# Tuning a helical minibinder against a Sphingomonas DUF4287 protein

Our starting design was a 71-residue, three-helix minibinder, and its target was a DUF4287 domain-containing protein from Sphingomonas. All the structures and effects that follow came from a prediction model, and real binding may differ.

Target sequence: MAQAQYSDEAIAAATGRTWPEWRQLLDGIDAAKLSHKDIAAKLHSEHGVPGWWSQMLTVEYERAIGRRVIGQTCTGDFSAAATRTLPGDKDAAIAAWRAAVAGMDTFDGVPFAGPPRESSTEKWRYWRVDLADGTKVTAMGSDKAPGKAGLAVNHDKLADADAVARWKGYWGPFLKGVGG

Starting binder: SNEDEDMEFLYELFQKMMRRMRRALRRAGAKDEAARARIRKRYQRQYDRWYRRYKNGEITLEEIYFEFMNQ

Predicted structure:
């Protein structure tokens, strides 16, 4: 990820310093000994750098010190998603999902690697399962409006675009059958 | 640790958003600098909103992912 998209003036306007100034600051605190997480967090919390720029500066620093190569990306997995609106609230949506998957131990012929797990936050209801092929399925329920809920399925860790097409073709129709 | 996993997610999200932004910039073309500036700000603002809300405990990473995948 090259800085050629942004001038030193744009970087300074967004973060308070130019790139050479950031490089000098990070070298001065021996940031090479810090993890990606700690560099980004320090930029954000100690220097007021917004989240986008804390990531950008951290990546550029890591490239400058040889910890990342130009062209190295986290493009390792693909994802497929499908969504549907259901009547009721998020609890009703995840319950409809739970009923639809009750007793299943495969999706499209791929076995579960372990039992499904559920969790919740105030805004979200989750259902998760790992599949034997190393992919992961998450169902999520949320409130959209009074009497309307969203149900989303995200299938992660897919190997390639062909897998994305396969699973979109599976999940779309699957979701149409949830809850009626 | 959970915190390290969370930061890895936020970095992956950043990279996915950078790829979407680059595609949008290519579609806008080199001639319209105002449109390109608006595109850059749009992605930056959305990422910063998610990052701030996550840090404040107002949104989970799974909620962010759902929102991202439905754009």
């Amino acid at each position: 990820m090259a800085q050629a998209q942004y001038s030193d003036e744009a970087i300074a306007a967004a973060t308070g310093r130019t790139w050479p100034e950031w490089r000098q600051l990070l070298d001065g605190i021996d940031a090479a000994k810090l993890s990606h997480k700690d560099i980004a967090a320090k930029l954000h919390s100690e220097h007021g750098v917004p989240g986008w720029w804390s990531q950008m500066l951290t990546v550029e620093y890591e490239r400058a010190i040889g910890r990342r190569v130009i062209g190295q990306t986290c493009t390792g997995d693909f994802s497929a998603a499908a969504t549907r609106t259901l009547p009721g609230d998020k609890d009703a949506a995840i319950a409809a999902w739970r009923a639809a998957v009750a007793g299943m131990d495969t999706f499209d012929g791929v076995p579960f690697a372990g039992p499904p797990r559920e969790s919740s936050t105030e805004k979200w209801r989750y259902w998760r399962v790992d599949l034997a092929d190393g992919t992961k399925v998450t169902a999520m329920g949320s409130d959209k409006a009074p009497g309307k809920a969203g149900l989303a399925v995200n299938h992660d860790k897919l190997a390639d675009a062909d897998a994305v097409a396969r699973w979109k073709g599976y999940w779309g129709p699957f979701l149409k059958g949830v809850g009626g | 640790s959970n915190e390290d996993e969370d930061m890895e997610f936020l970095y992956e999200l950043f990279q996915k958003m950078m790829r979407r932004m680059r595609r949008a910039l290519r579609r806008a073309g080199a001639k319209d600098e105002a449109a390109r500036a608006r595109i850059r700000k749009r992605y930056q603002r959305q990422y910063d909103r998610w990052y701030r809300r996550y840090k404040n405990g107002e949104i989970t990473l799974e909620e962010i992912y759902f929102e991202f995948m439905n754009q």

The binder spanned two surfaces. Its first two helices met a helical patch, with binder Phe14, Met18, Met21 and Tyr47 gathered around the target's Trp52. Its third helix lay on the target's strands, where binder Phe66 touched target Trp124 and Met140. Each mutant was built from, and compared with, the best design so far, our working design.

## Y11L/R40L/R53Y/E62T

In helix 1, binder Tyr11 touched the target's His36, Gln55 and Val59 and hydrogen-bonded to its Arg68. Binder Arg40 rested on target Tyr6, binder Glu62 formed a salt bridge with target Arg128, and binder Arg53 had no lasting partner.

Predicted binding was weaker, and the model could not place the mutant reliably. Removing a hydrogen-bonding group and a charge pair together may have contributed.

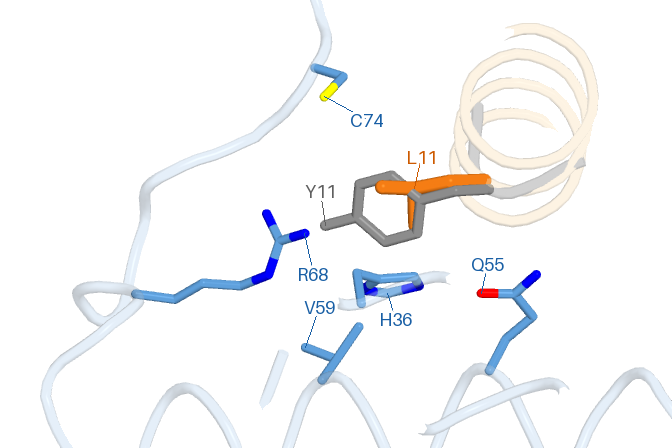
Y11L, overlaid on the earlier pose near target His36, Gln55, Val59 and Arg68, with the old side chain gray, the new one orange and target residues blue. The close-ups each come from a single predicted structure, whose polar contacts are dashed; the text goes by what most predictions agree on, which may be fewer bonds.

## F14M/Y43S/Y47F/Y51F

Binder Phe14, Tyr43 and Tyr47 all touched the target's Trp52, with Tyr47 also hydrogen-bonding to target Gln55. Binder Tyr51 lay against target His44 and Gly51.

The result was a large predicted loss, with no dependable pose. Stripping rings and hydroxyls from this cluster probably disturbed the fit around the tryptophan.

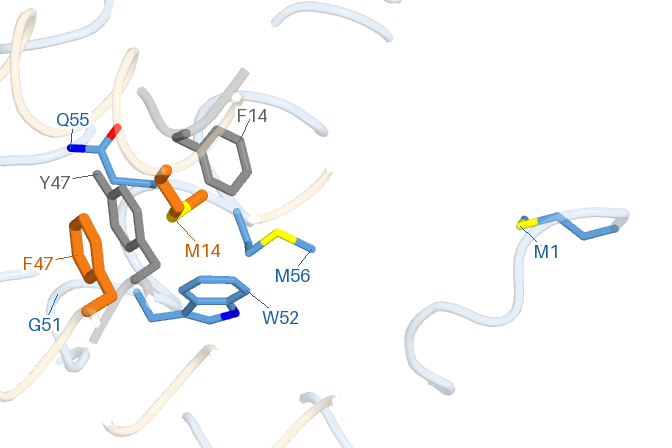
F14M and Y47F beside target Trp52, Gln55 and Met56.

## R22M/Q44A

Binder Arg22, in helix 1, grazed the target's Met1 and Gln5, while binder Gln44, in helix 2, leaned on target Trp52.

This pair gave a predicted gain and became the working design. Ala44 still touched the tryptophan, although binder Tyr43 lost that contact, and Met22 remained peripheral. A small nonpolar group may suit the indole better than an amide, but neither mutation was tested alone.

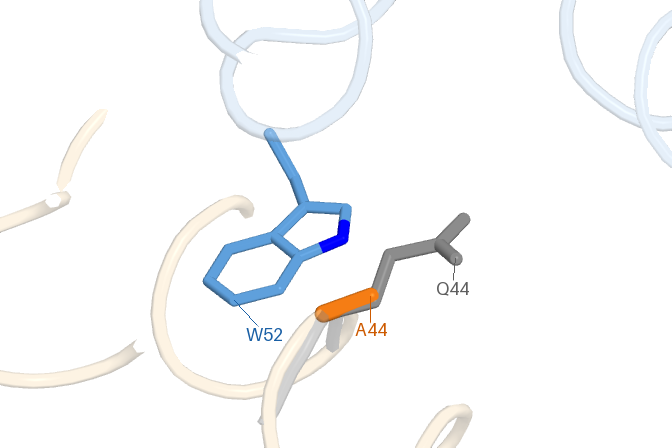
Q44A next to target Trp52.

## Y11N/Y47I/L61V

Binder Tyr11 touched target His36, Gln55 and Arg68, and binder Tyr47 covered target Gly51, Trp52 and Gln55. Binder Leu61, in helix 3, made no consistent contact.

Predicted binding was far weaker, and the pose became uncertain. The smaller replacements probably could not cover the surface the tyrosines had occupied.

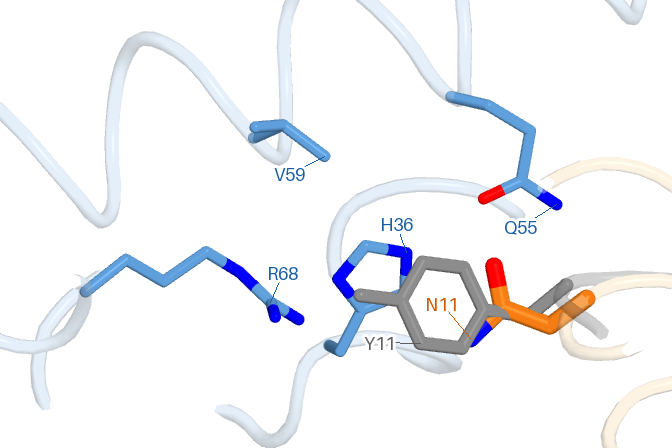
Y11N, overlaid on the earlier pose near target His36, Gln55 and Arg68.

## E5R/K31G

Neither binder Glu5, in helix 1, nor binder Lys31, in a loop, had a regular target partner.

A large predicted loss followed, again without a reliable pose. The contacts did not explain it, though glycine might have loosened the binder's loop.

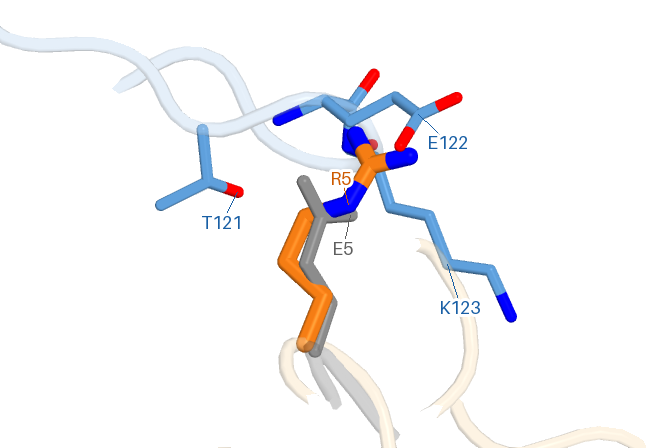
E5R, overlaid on the earlier pose, with target Thr121, Glu122 and Lys123.

## E5R/M7G/Y11R/N70M

Binder Met7 lay on the target's Lys37, and binder Tyr11 still reached target His36, Gln55 and Arg68. Binder Glu5 and Asn70, near opposite ends of the chain, lacked stable contacts.

Predicted binding was stronger, and all four mutations were carried forward. The pose shifted: Arg11 touched target His36 and Val69, Gly7 only brushed target Lys37, and Met70 settled against target Thr83, Met140 and Gly150. That added nonpolar cover on the strands was a plausible contributor. Arg5 stayed unengaged, and its presence here cast suspicion on K31G in the previous mutant.

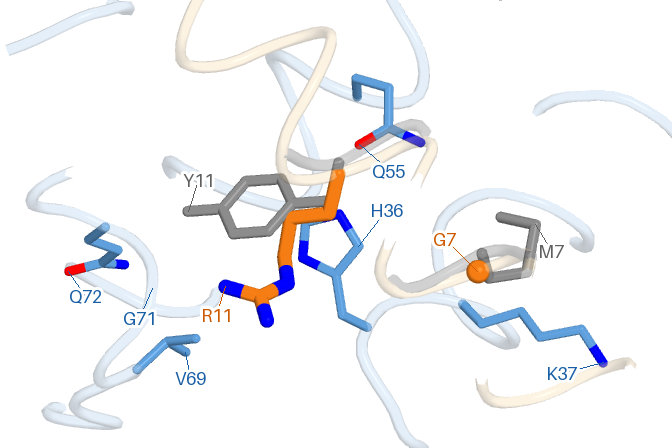
Y11R and M7G near target His36, Lys37 and Val69.

## L10E/A44F

Binder Leu10, in helix 1, just reached target Gln55, and binder Ala44 sat against target Trp52.

We saw a large predicted loss and no trustworthy placement. Phenylalanine may have crowded the tryptophan where alanine had fitted, or the new charge may have upset local packing.

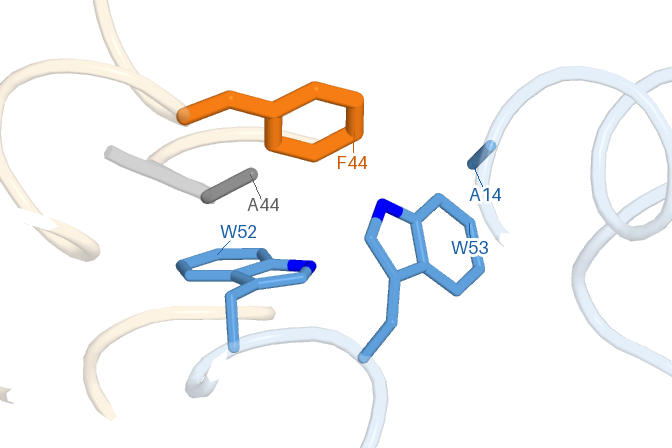
A44F beside target Ala14, Trp52 and Trp53.

## L10I/R11Q/Y51I

Binder Leu10 skimmed target Gln55, binder Arg11 touched target His36 and Val69, and binder Tyr51 rested on target His44.

The mutant showed a predicted loss. Ile10 behaved much like leucine, but Gln11 kept only target His36 and Ile51 disengaged. The shorter side chains probably lacked the necessary reach.

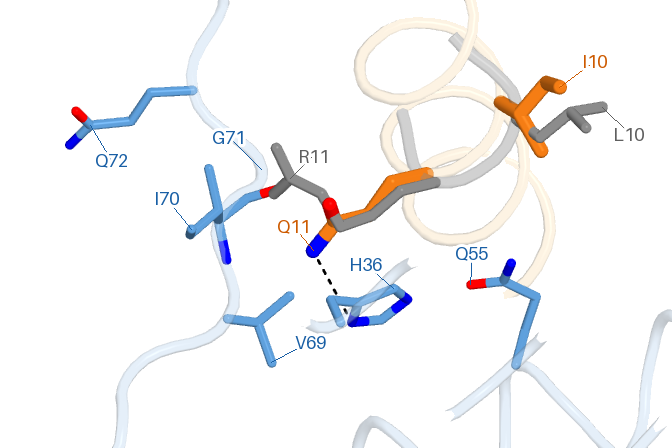
R11Q and L10I near target His36, Gln55 and Val69.

## E3D/R11F/E12L

In helix 1, binder Glu3 paired with target Lys37, binder Arg11 met target His36 and Val69, and binder Glu12 had no fixed partner.

Predicted binding was essentially unchanged, so the working design stayed. Phe11 added contact with target Gln55 and Gly71, and Leu12 touched target Asp77. Asp3 let go of the lysine, which binder Asp4 picked up. Extra contact alone was evidently not enough.

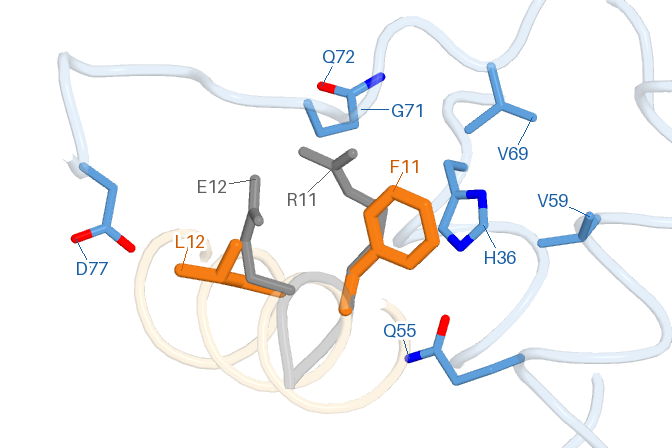
R11F and E12L with target His36, Gln55, Gly71 and Asp77.

## Y51M/L61R

Binder Tyr51, in helix 2, touched the target's His44, while binder Leu61 had no sustained contact.

Together they brought a predicted gain, and both were kept. Met51 reached target Gly51 as well as His44, and Arg61 came just within reach of target Asp156. A flexible methionine may have fitted better than a ring, and the arginine may have complemented the nearby acid.

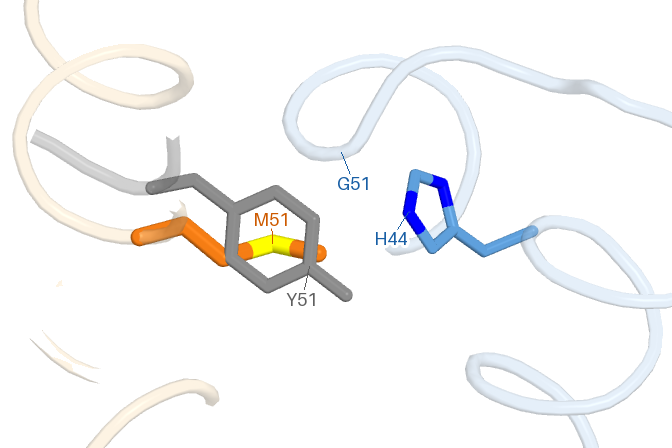
Y51M against target His44 and Gly51.

## D4E/M51F

Binder Asp4 formed a salt bridge with target Lys37, and binder Met51 lay across target His44 and Gly51.

Predicted binding became much weaker, and the pose moved. Glu4 now met target His36 and Arg68, Phe51 met target Trp52 and Gln55, and binder Met18 and Met21 left the tryptophan. New salt bridges elsewhere apparently could not make up for the disrupted nonpolar cluster.

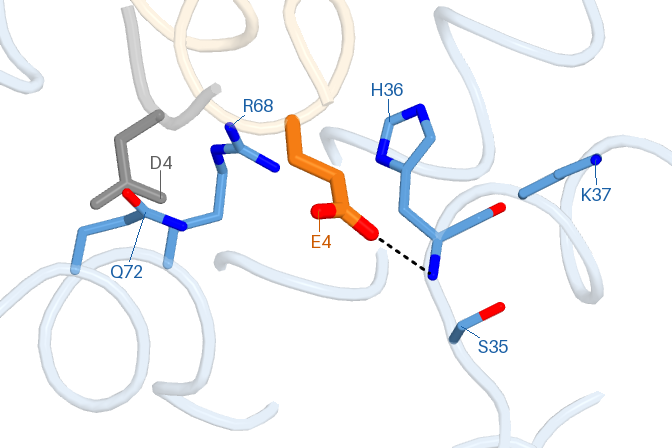
D4E near target His36, Lys37 and Arg68.

## L10Y/Y47S/E67D

Binder Leu10 lightly touched target Gln55, and binder Tyr47 covered target Gly51, Trp52 and Gln55. In helix 3, binder Glu67 paired with target Lys123 and rested on target Trp124.

The predicted loss was large. In a shifted pose, Tyr10 reached target Trp52 and Ser47 hydrogen-bonded to the backbone there, but binder Met18 lost that tryptophan. The shorter Asp67 scarcely reached its partners. Those hydrogen bonds were probably a poor trade for the original packing and salt bridge.

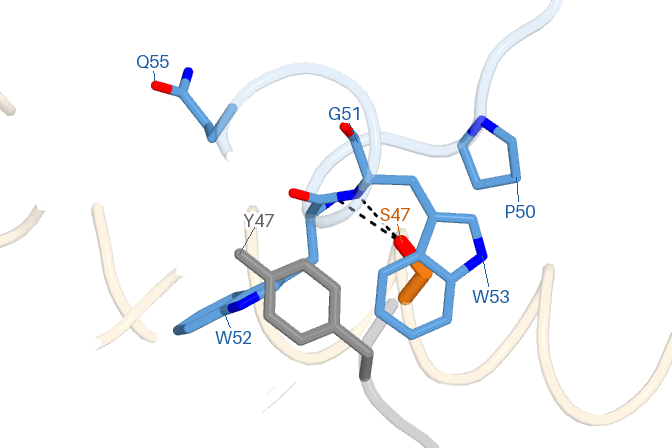
Y47S beside target Gly51, Trp52 and Trp53.

## R40E/E63N

Binder Arg40, in helix 2, hydrogen-bonded to the backbone of target Gln5 and touched target Tyr6. Binder Glu63, in helix 3, lay along target Trp124, Tyr126 and Met140, hydrogen-bonding to the tyrosine.

This mutant had far weaker predicted binding. Glu40 lost the backbone bond, probably because a carboxylate cannot donate one. Asn63 kept its hydrogen bond but no longer packed against target Tyr126 or Met140. Either change could have mattered.

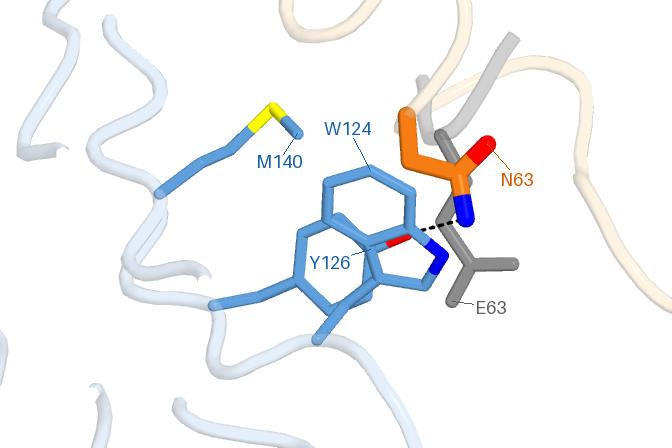
E63N with target Trp124, Tyr126 and Met140.

## D4T/L10I

Binder Asp4 was paired with target Lys37, and binder Leu10 sat at the fringe of target Gln55.

A large predicted loss resulted. Ile10 pressed closer to the glutamine, but Thr4 made no lasting contact, and binder Met51 came away from target His44 and Gly51. The missing salt bridge may have contributed, as may two β-branched residues, which helices tend to disfavor.

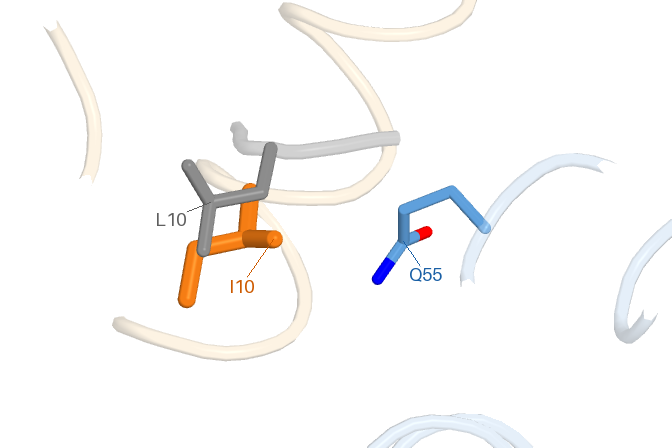
L10I next to target Gln55.

## A34R/Y65M/M69R

Binder Ala34, in helix 2, and Tyr65, in helix 3, had no persistent target contacts by this point. Binder Met69 lay on target Ala81 and Thr83.

Predicted binding grew stronger, making this the working design. Arg69 preserved the packing and added a hydrogen bond to target Asn154, while Arg34 and Met65 stayed unengaged. Arginine's long stem and polar tip offered the likeliest explanation, although indirect effects from the other mutations remained possible.

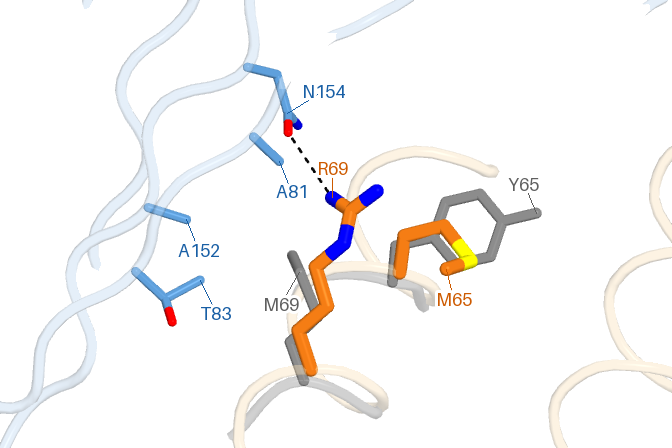
M69R and Y65M near target Ala81, Thr83 and Asn154.

## R11Y/D48E/E63Q/R69K

Binder Arg11 touched target His36, and binder Asp48 hydrogen-bonded to the backbone of target Gly51 and Trp52. Binder Glu63 lay on target Trp124, Tyr126 and Met140, and binder Arg69 reached target Ala81, Thr83 and Asn154.

These mutations produced a large predicted loss. Tyr11 broadened its contacts and Glu48 kept the backbone bonds. However, Gln63 lost packing with target Tyr126 and Met140, and Lys69 lost target Thr83, though both still made hydrogen bonds. Poorer packing on the strands may have been the cost.

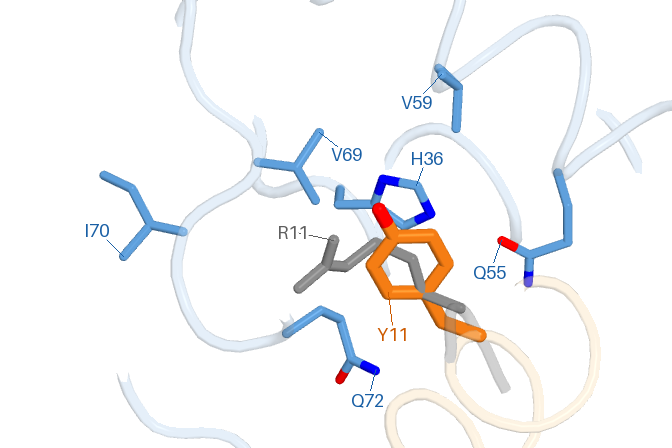
R11Y near target His36, Gln55, Val69 and Gln72.

## The final design

The best design carried E5R/M7G/Y11R/R22M/A34R/Q44A/Y51M/L61R/Y65M/M69R/N70M. Its predicted binding was far stronger than the starting design's, and its interface was modelled with confidence.

Final binder: SNEDRDGEFLRELFQKMMRRMMRALRRAGAKDERARARIRKRYARQYDRWMRRYKNGEITREEIMFEFRMQ

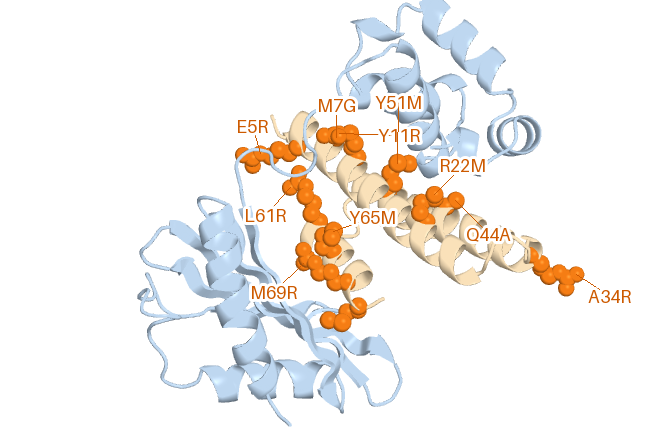
The whole final complex, with the target pale blue, the binder pale orange and side chains that differ from the start as orange spheres.

## What the predictions favored

Because mutations always came in groups, these preferences were inferences. On the helical patch, the predictions favored enclosing target Trp52 with binder Phe14, Met18, Met21, Tyr47 and a small Ala44. Binder Asp48 and Arg40 supplied hydrogen bonds to the target's backbone, flexible Met51 suited target His44 and Gly51, and binder Arg11 lay on target His36.

On the strands, they favored aromatic Phe66 and nonpolar Met70 from the binder, flanked by long charged side chains. Binder Glu62 and Glu67 paired with target Arg128 and Lys123, while binder Glu63 and Arg69 each combined packing with a hydrogen bond.

The binder changes to avoid were those that accompanied predicted losses: replacing Tyr47 or Glu63, placing phenylalanine at position 44 or 51, shortening Glu67, and altering Asp4, Leu10 or Arg40. Overall, the predictions favored preserving the packing on both surfaces over trading it for new polar contacts.